# Designing a nanobody against a TrmH family RNA methyltransferase

The target is a TrmH family RNA methyltransferase from Bacteria candidate phyla.

Target sequence: MIPIALILDNIRSTYNVGSILRTADCFGVQEIFFSGYTPYPISKADRRMPHIAKKLHEQIAKTALGAESTLPFSVFDTIATAIDAAQSAGYKIIGIEQDTNSIPLDSYSFTQPSALILGNELDGVNTWTKSRCDVILEIEQYGTKESLNVANAAAIALYTTRTKT

Starting nanobody, numbered sequentially rather than by an antibody scheme: QVQLVESGGGLVQAGGSLRLSCAASGFTYKIILMAWYRQAPGKEREWVAAIYDDTPPTRYADSVKGRFTISRDNAKNTVYLQMNSLKPEDTAVYYCNVLSDITKLSSTRYWGQGTQVTVSA

Backbone model:
Amino acid sequence: MIPIALILDNIRSTYNVGSILRTADCFGVQEIFFSGYTPYPISKADRRMPHIAKKLHEQIAKTALGAESTLPFSVFDTIATAIDAAQSAGYKIIGIEQDTNSIPLDSYSFTQPSALILGNELDGVNTWTKSRCDVILEIEQYGTKESLNVANAAAIALYTTRTKT
Amino acid sequence: QVQLVESGGGLVQAGGSLRLSCAASGFTYKIILMAWYRQAPGKEREWVAAIYDDTPPTRYADSVKGRFTISRDNAKNTVYLQMNSLKPEDTAVYYCNVLSDITKLSSTRYWGQGTQVTVSA
Repeated sequence: MIPIALILDNIRSTYNVGSILRTADCFGVQEIFFSGYTPYPISKADRRMPHIAKKLHEQIAKTALGAESTLPFSVFDTIATAIDAAQSAGYKIIGIEQDTNSIPLDSYSFTQPSALILGNELDGVNTWTKSRCDVILEIEQYGTKESLNVANAAAIALYTTRTKT
Repeated sequence: QVQLVESGGGLVQAGGSLRLSCAASGFTYKIILMAWYRQAPGKEREWVAAIYDDTPPTRYADSVKGRFTISRDNAKNTVYLQMNSLKPEDTAVYYCNVLSDITKLSSTRYWGQGTQVTVSA
């Protein structure tokens, strides 16, 4: 089973974060890289105000259902640092987003340790971040161009990491 | 100001062992992650192993798993690579890599100059 990590960049909703963490645990994700303003569970050397950290942790736990305590994670102020850390930890950088240079997710084979970037609920993965990706994978949509909820996109991508090896 | 000094390289017969060290100095901010890379002649630099300051777990490239062990001594700001059961294919220049904050909002990766490891058949 190849190592898969997630980079969660500027995700707004604690509900979405908790759902992603639960799904990540189910698919054996190696670790989570939090970046930007993405809320994250209480950490050992947490620098947030204790009441804020506790509130966010409890909100995430409502949908993560314990995964917030079992998954290893690291926290970064910027996506640039999160990408650097993932690269130094040996992961290929993969964006999950629509792009003119994207490859269909369903046609891609996961043969190397990979970190998947999931972006903001409204803005997705920005242009600079896409330029740092080794490859960008796109989930084909057949309807009227509705975007997928980021937690649902994560679930589809993670499922494919275990079936398209 | 910031310096990474690798040592411990050398010539060794196949099946032998070496221990590489990388001493990090001049860092003002927290070191986030330390890693080893290697580059064989005519090949691209490849990742070997990584260790975090805290969590997550250490990681290894498949080609070295079970033979190499990465560790760190935080008191000395030094990362080690214990290389056992060496093969000729392990012949390369081994580079230390450190990810560190440079401000509260930014970071960068630093590279050492490398240490040569040569494994004879």

Every structure and outcome here is a model's prediction, untested by experiment.

## Round 1

Problem: Is p.Asp54Gln + p.Lys104Arg predicted to improve on the starting design?

Solution: No, they are roughly equal. Asp54 in the binder's CDR2 only grazes target Lys44, and Lys104 in CDR3 only grazes target Asp77. Neither replacement finds a lasting partner. The starting design remains the parent, the best design so far.

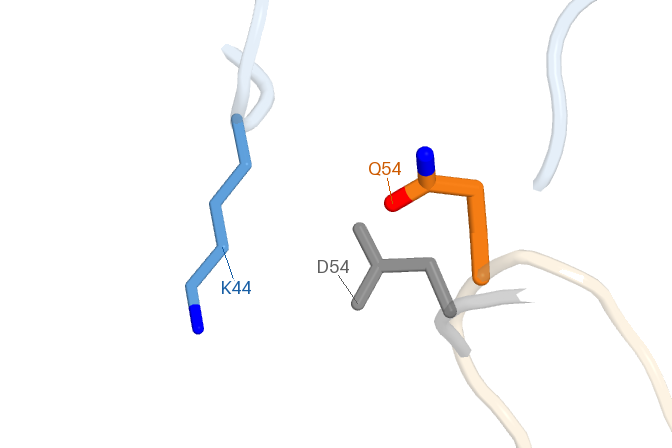
The p.Asp54Gln site near target Lys44, with the old side chain gray, the new one orange and target residues blue. Only one of the repeated predictions is pictured each time, with dashes for its possible hydrogen bonds; a bond that most other predictions lack is treated as absent in the text.

## Round 2

Problem: Is p.Leu33Val + p.Thr55Ser + p.Arg109Lys a stronger or weaker predicted binder than the parent?

Solution: Stronger, and it becomes the parent. In CDR1, the smaller Val33 sits against target Ala85 and Ser88, where leucine met Ser88 and Ala89. Ser55 in CDR2 loses a faint touch on target Phe73 and Ser74. Lys109 in CDR3 gives up arginine's packing against target Asp84 and hydrogen bond to Gln87. Binder Pro56 and Asn97 also lose contacts, so the interface offers no clear explanation for the gain.

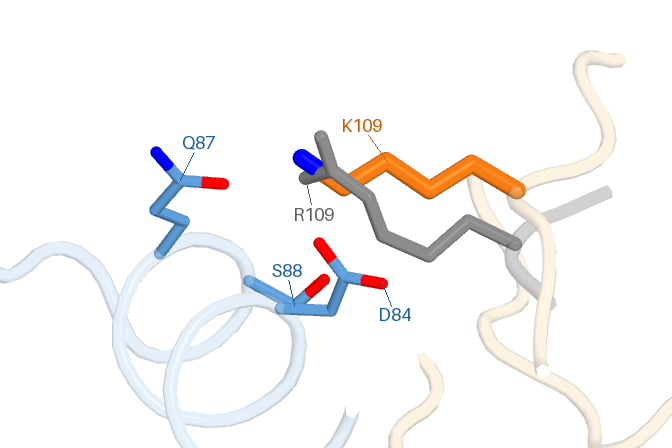
The p.Arg109Lys site with target Asp84, Gln87 and Ser88.

## Round 3

Problem: Does p.Ile32Leu sacrifice predicted binding strength?

Solution: No, strength is preserved. Ile32 in CDR1 rests against target Phe76, while leucine only brushes Phe76 and Thr81. Similar size and hydrophobicity may make the swap tolerable. The parent stays.

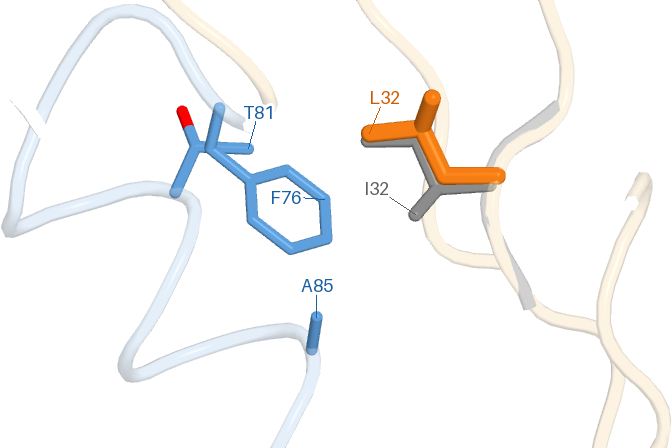
The p.Ile32Leu site with target Phe76, Thr81 and Ala85.

## Round 4

Problem: How is p.Lys104Arg predicted to bind compared with the parent?

Solution: About as the parent does, so it is not kept. Both side chains are positive, and both just skim target Asp77.

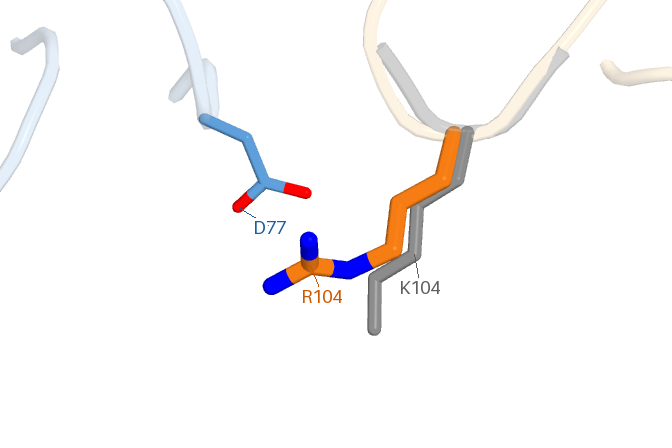
The p.Lys104Arg site with target Asp77.

## Round 5

Problem: How does predicted affinity change with p.Asp101Leu?

Solution: It rises, making this the new parent. Asp101 in CDR3 has no stable partner, and leucine lightly touches target Thr81. That small contact may matter less than removing a negative charge from a loop that faces target Asp77 and Asp84.

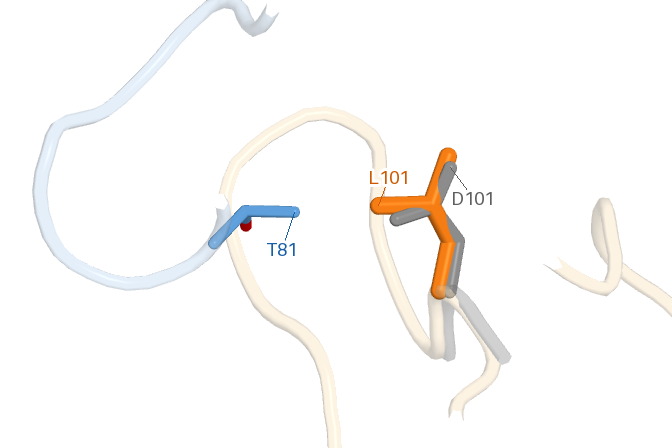
The p.Asp101Leu site with target Thr81.

## Round 6

Problem: Does p.Arg59Gly + p.Leu99Met + p.Leu101Tyr reduce the binder's predicted hold on the target?

Solution: Yes, severely, and the parent stays. In the parent, Arg59 of CDR2 hydrogen-bonds to target Tyr91 and the Ala89 backbone, Leu99 of CDR3 lies against target Asp84 and Ala85, and Leu101 brushes target Thr81. The variant cannot be placed reliably. Glycine cannot replace arginine's side-chain bonds, a plausible cause, though the other mutations may contribute.

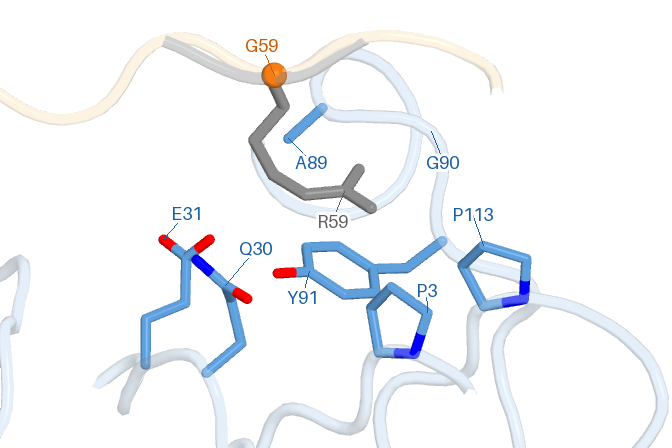
The p.Arg59Gly site, with the variant laid onto the parent's pose near target Ala89, Tyr91 and Pro113.

## Round 7

Problem: Is p.Tyr52Leu + p.Pro57Arg predicted to improve on the parent?

Solution: Yes, and both CDR2 mutations carry forward. Leu52 trades tyrosine's hydrogen bond with target Glu31 for hydrophobic contact with Phe33. Arg57 keeps proline's contact with target Pro72, forms a salt bridge with Glu31, lies along Phe73, and hydrogen-bonds to Ser74 and the Phe73 backbone. Either mutation could be responsible.

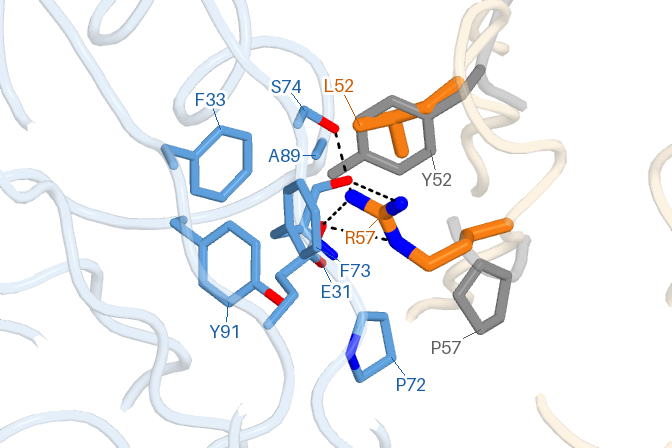
The p.Tyr52Leu + p.Pro57Arg sites with target Glu31, Phe33, Pro72, Phe73 and Ser74.

## Round 8

Problem: Is p.Ile32Trp a stronger or weaker predicted binder than the parent?

Solution: Much weaker, so it is dropped. Tryptophan keeps the contact with target Phe76 and adds Thr81. Meanwhile, binder Arg59 shifts toward target Gln30 and Glu31, losing its Ala89 backbone bond and Tyr91 packing. The bulky ring probably nudges the binder out of its seat.

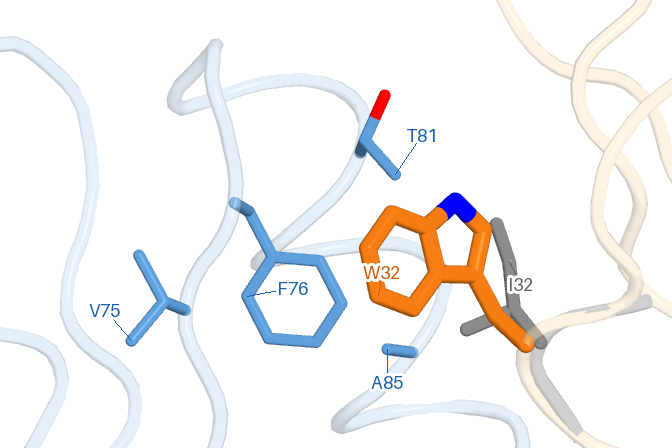
The p.Ile32Trp site with target Val75, Phe76, Thr81 and Ala85.

## Round 9

Problem: Does p.Arg57Ser + p.Leu99Val + p.Ser107Pro sacrifice predicted binding strength?

Solution: Yes, heavily, and the parent stays. No dependable pose emerges. Serine is too short to reproduce Arg57's network, valine has less reach than Leu99, and proline lacks the hydroxyl of Ser107, a CDR3 residue that hydrogen-bonds to target Asp84 in the parent. Their separate effects are unknown.

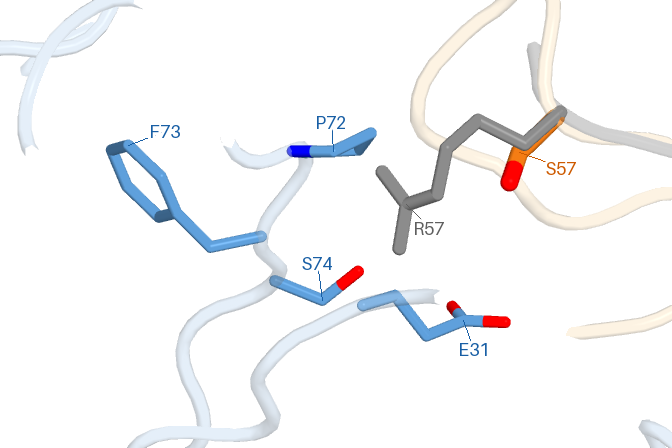
The p.Arg57Ser site, with the variant laid onto the parent's pose near target Glu31, Pro72, Phe73 and Ser74.

## Round 10

Problem: How is p.Ile32Leu + p.Asp54Gln + p.Arg57Val + p.Leu105Tyr predicted to bind compared with the parent?

Solution: More tightly, and it becomes the parent. Leu32 stays against target Phe76. Gln54, where aspartate had no partner, lies along target Ser74 and Val75 and hydrogen-bonds to the Val75 backbone. Val57 surrenders arginine's polar bonds but nestles against target Glu31 and Pro72. In CDR3, Tyr105 loses leucine's contact with target Asp77, keeps Thr78 and adds a backbone hydrogen bond to it.

Binder Arg59, Leu99 and Leu101 also gain packing against target Pro113, Ser88 and Thr81, respectively. The gain may reflect a better overall fit, and no single mutation can claim it.

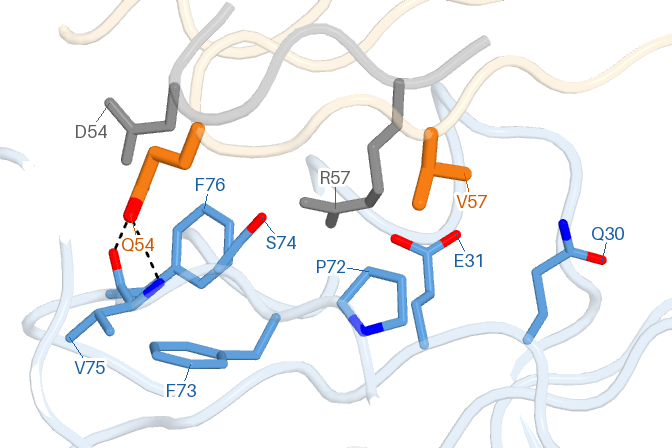
The p.Arg57Val + p.Asp54Gln sites with target Glu31, Pro72, Ser74 and Val75.

## Round 11

Problem: How does predicted affinity change with p.Lys104Arg + p.Tyr105Leu + p.Ser106Glu?

Solution: It holds steady, and the parent stays. Arg104 touches target Asp77 more lightly than lysine does, and CDR3 position 106 grazes target Thr81 either way. Leu105 retains both the packing and the backbone bond with target Thr78, suggesting that the aromatic ring is dispensable.

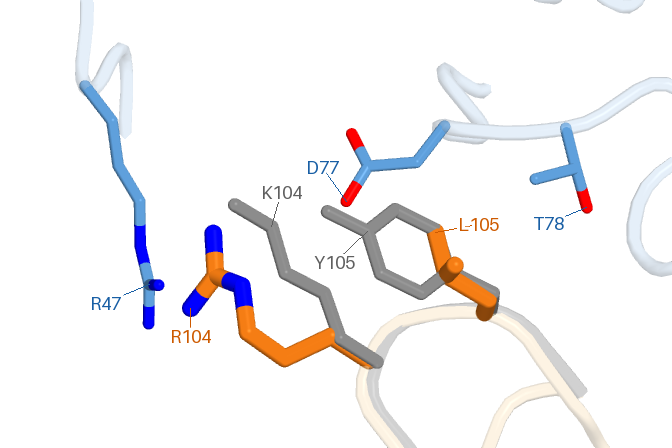
The p.Tyr105Leu + p.Lys104Arg sites with target Arg47, Asp77 and Thr78.

## Round 12

Problem: Does p.Leu32Tyr + p.Arg59Val + p.Leu99Trp + p.Ser106Arg reduce the predicted hold on the target?

Solution: Yes, sharply, and the variant is dropped. The binder adopts a different pose. Tyr32 leaves target Phe76 for Cys26, Trp99 leaves the Asp84–Ser88 helix for Cys26 and Phe27, and Val59 abandons Ala89, Tyr91 and Pro113 for Ile156. Arg106 has no lasting contact. Added bulk and the loss of Arg59 probably make the original fit untenable.

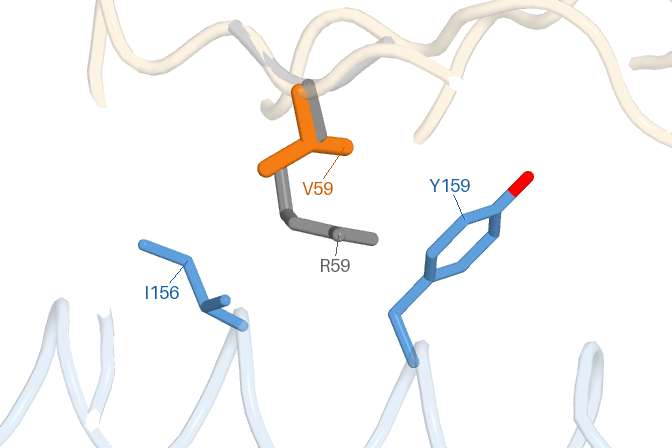
The p.Arg59Val site, with the parent laid onto the new pose near target Ile156 and Tyr159.

## Round 13

Problem: Is p.Leu52Tyr predicted to improve on the parent?

Solution: No, it is a step backward and is not kept. Tyrosine regains its hydrogen bond to target Glu31 and touches Ala89, but gives up Phe33. Binder Ala50, Gln54 and Val57 lose packing against target Ala89, Val75 and Glu31, respectively. The larger ring seems to disturb its neighbors more than the bond repays.

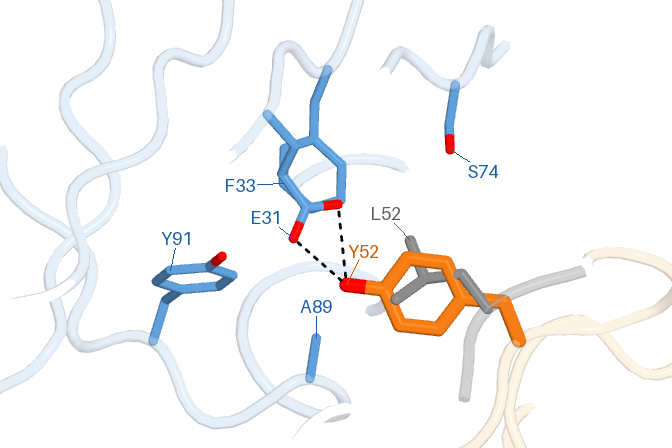
The p.Leu52Tyr site with target Glu31, Phe33 and Ala89.

## Round 14

Problem: Is p.Val33Thr + p.Leu99Gln + p.Lys104Tyr a stronger or weaker predicted binder than the parent?

Solution: Far weaker, so the parent stays. Thr33 and Gln99 both lose contact with target Ala85, although Thr33 still meets Ser88, and Gln99 meets Asp84 and hydrogen-bonds to Ser88. Tyr104 adds target Thr78 to its Asp77 contact but carries no positive charge. Replacing the hydrophobic cover over Ala85 with polar groups is a plausible cause.

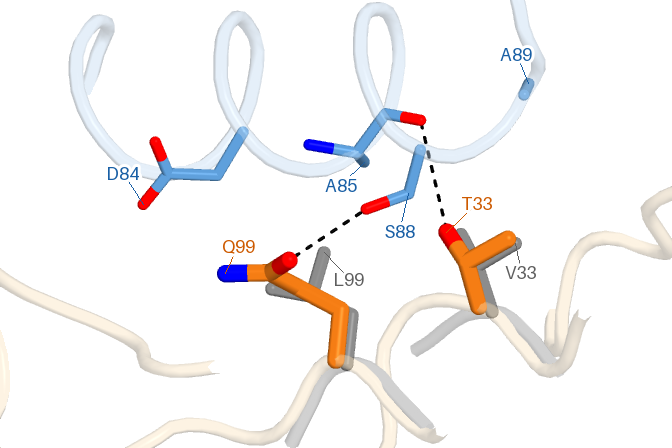
The p.Leu99Gln + p.Val33Thr sites with target Asp84, Ala85, Ser88 and Ala89.

## Round 15

Problem: Does p.Lys104Arg sacrifice predicted binding strength?

Solution: No, strength is about the same, and the parent stays. Arginine turns lysine's contact with target Asp77 into a salt bridge. Such pairs often add little when water competes for both charges, which may apply here.

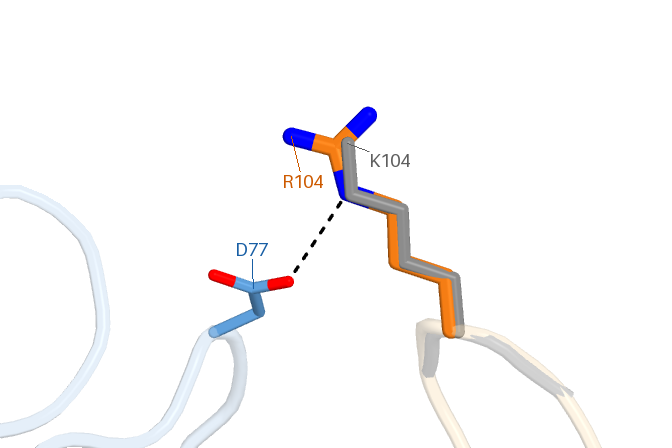
The p.Lys104Arg site with target Asp77.

## Round 16

Problem: How is p.Asn97Thr + p.Leu99Gln + p.Ser107Trp predicted to bind compared with the parent?

Solution: Much more weakly, and it is dropped. No trustworthy pose emerges. In the parent's CDR3, Asn97 only brushes target Ser88, but Leu99 covers target Asp84, Ala85 and Ser88, and Ser107 hydrogen-bonds to Asp84. A polar glutamine and a bulky tryptophan may both suit this helix poorly.

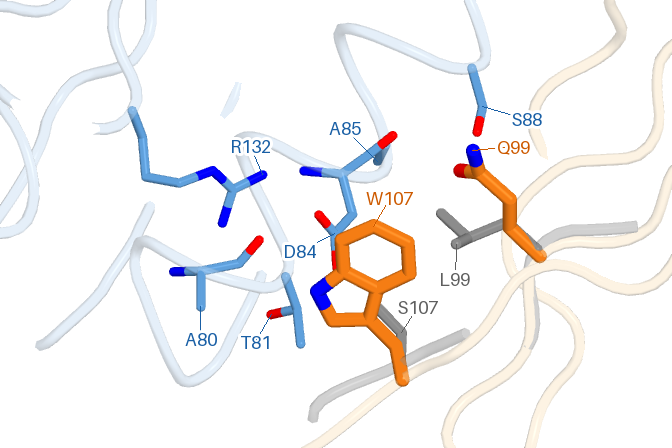
The p.Ser107Trp + p.Leu99Gln sites, with the variant laid onto the parent's pose near target Thr81, Asp84, Ala85 and Ser88.

## What this target wants

The best design comes from round 10 and carries forward the changes from rounds 2, 5 and 7. It is predicted to bind far better than the start, with a confidently modelled interface.

Final sequence: QVQLVESGGGLVQAGGSLRLSCAASGFTYKILVMAWYRQAPGKEREWVAAILDQSPVTRYADSVKGRFTISRDNAKNTVYLQMNSLKPEDTAVYYCNVLSLITKYSSTKYWGQGTQVTVSA

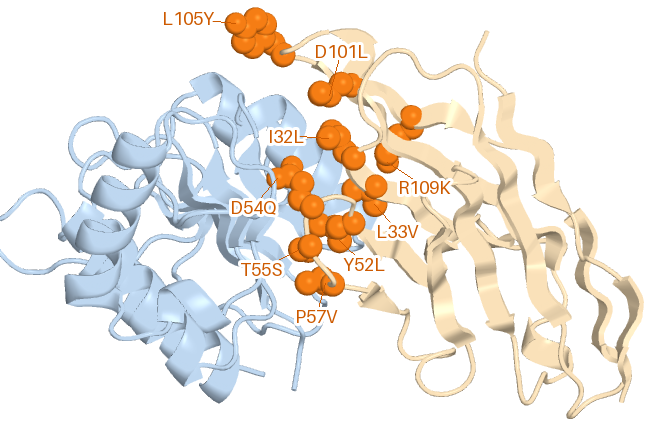
The final complex, with the target pale blue, the binder pale orange and side chains that differ from the start as orange spheres.

The predictions favor modestly sized hydrophobic side chains on the binder: leucine or isoleucine at 32 against target Phe76, Leu52 against target Phe33, and Val33, Leu99 and Leu101 along the target's Thr81–Ser88 helix. Val57 fits beside target Glu31 and Pro72, and framework Trp47 and CDR2 Ala50 meet target Ala89.

The favored design also hydrogen-bonds to the target's backbone, with binder Trp47 reaching Ser88, Gln54 reaching Val75 and Arg59 reaching Ala89. Binder Ser107 bonds to target Asp84, and position 105, as tyrosine or leucine, holds target Thr78. Lysine and arginine serve about equally at 104.

On the binder, the predictions argue against tryptophan at 32, tyrosine at 52 and aspartate at 101. Every variant that replaces Arg59, Leu99 or Ser107 fares far worse, though always alongside other mutations, so keeping them is prudent. An extra hydrogen bond or salt bridge does not reliably help, and the predictions favor a snug fit that leaves neighboring contacts intact.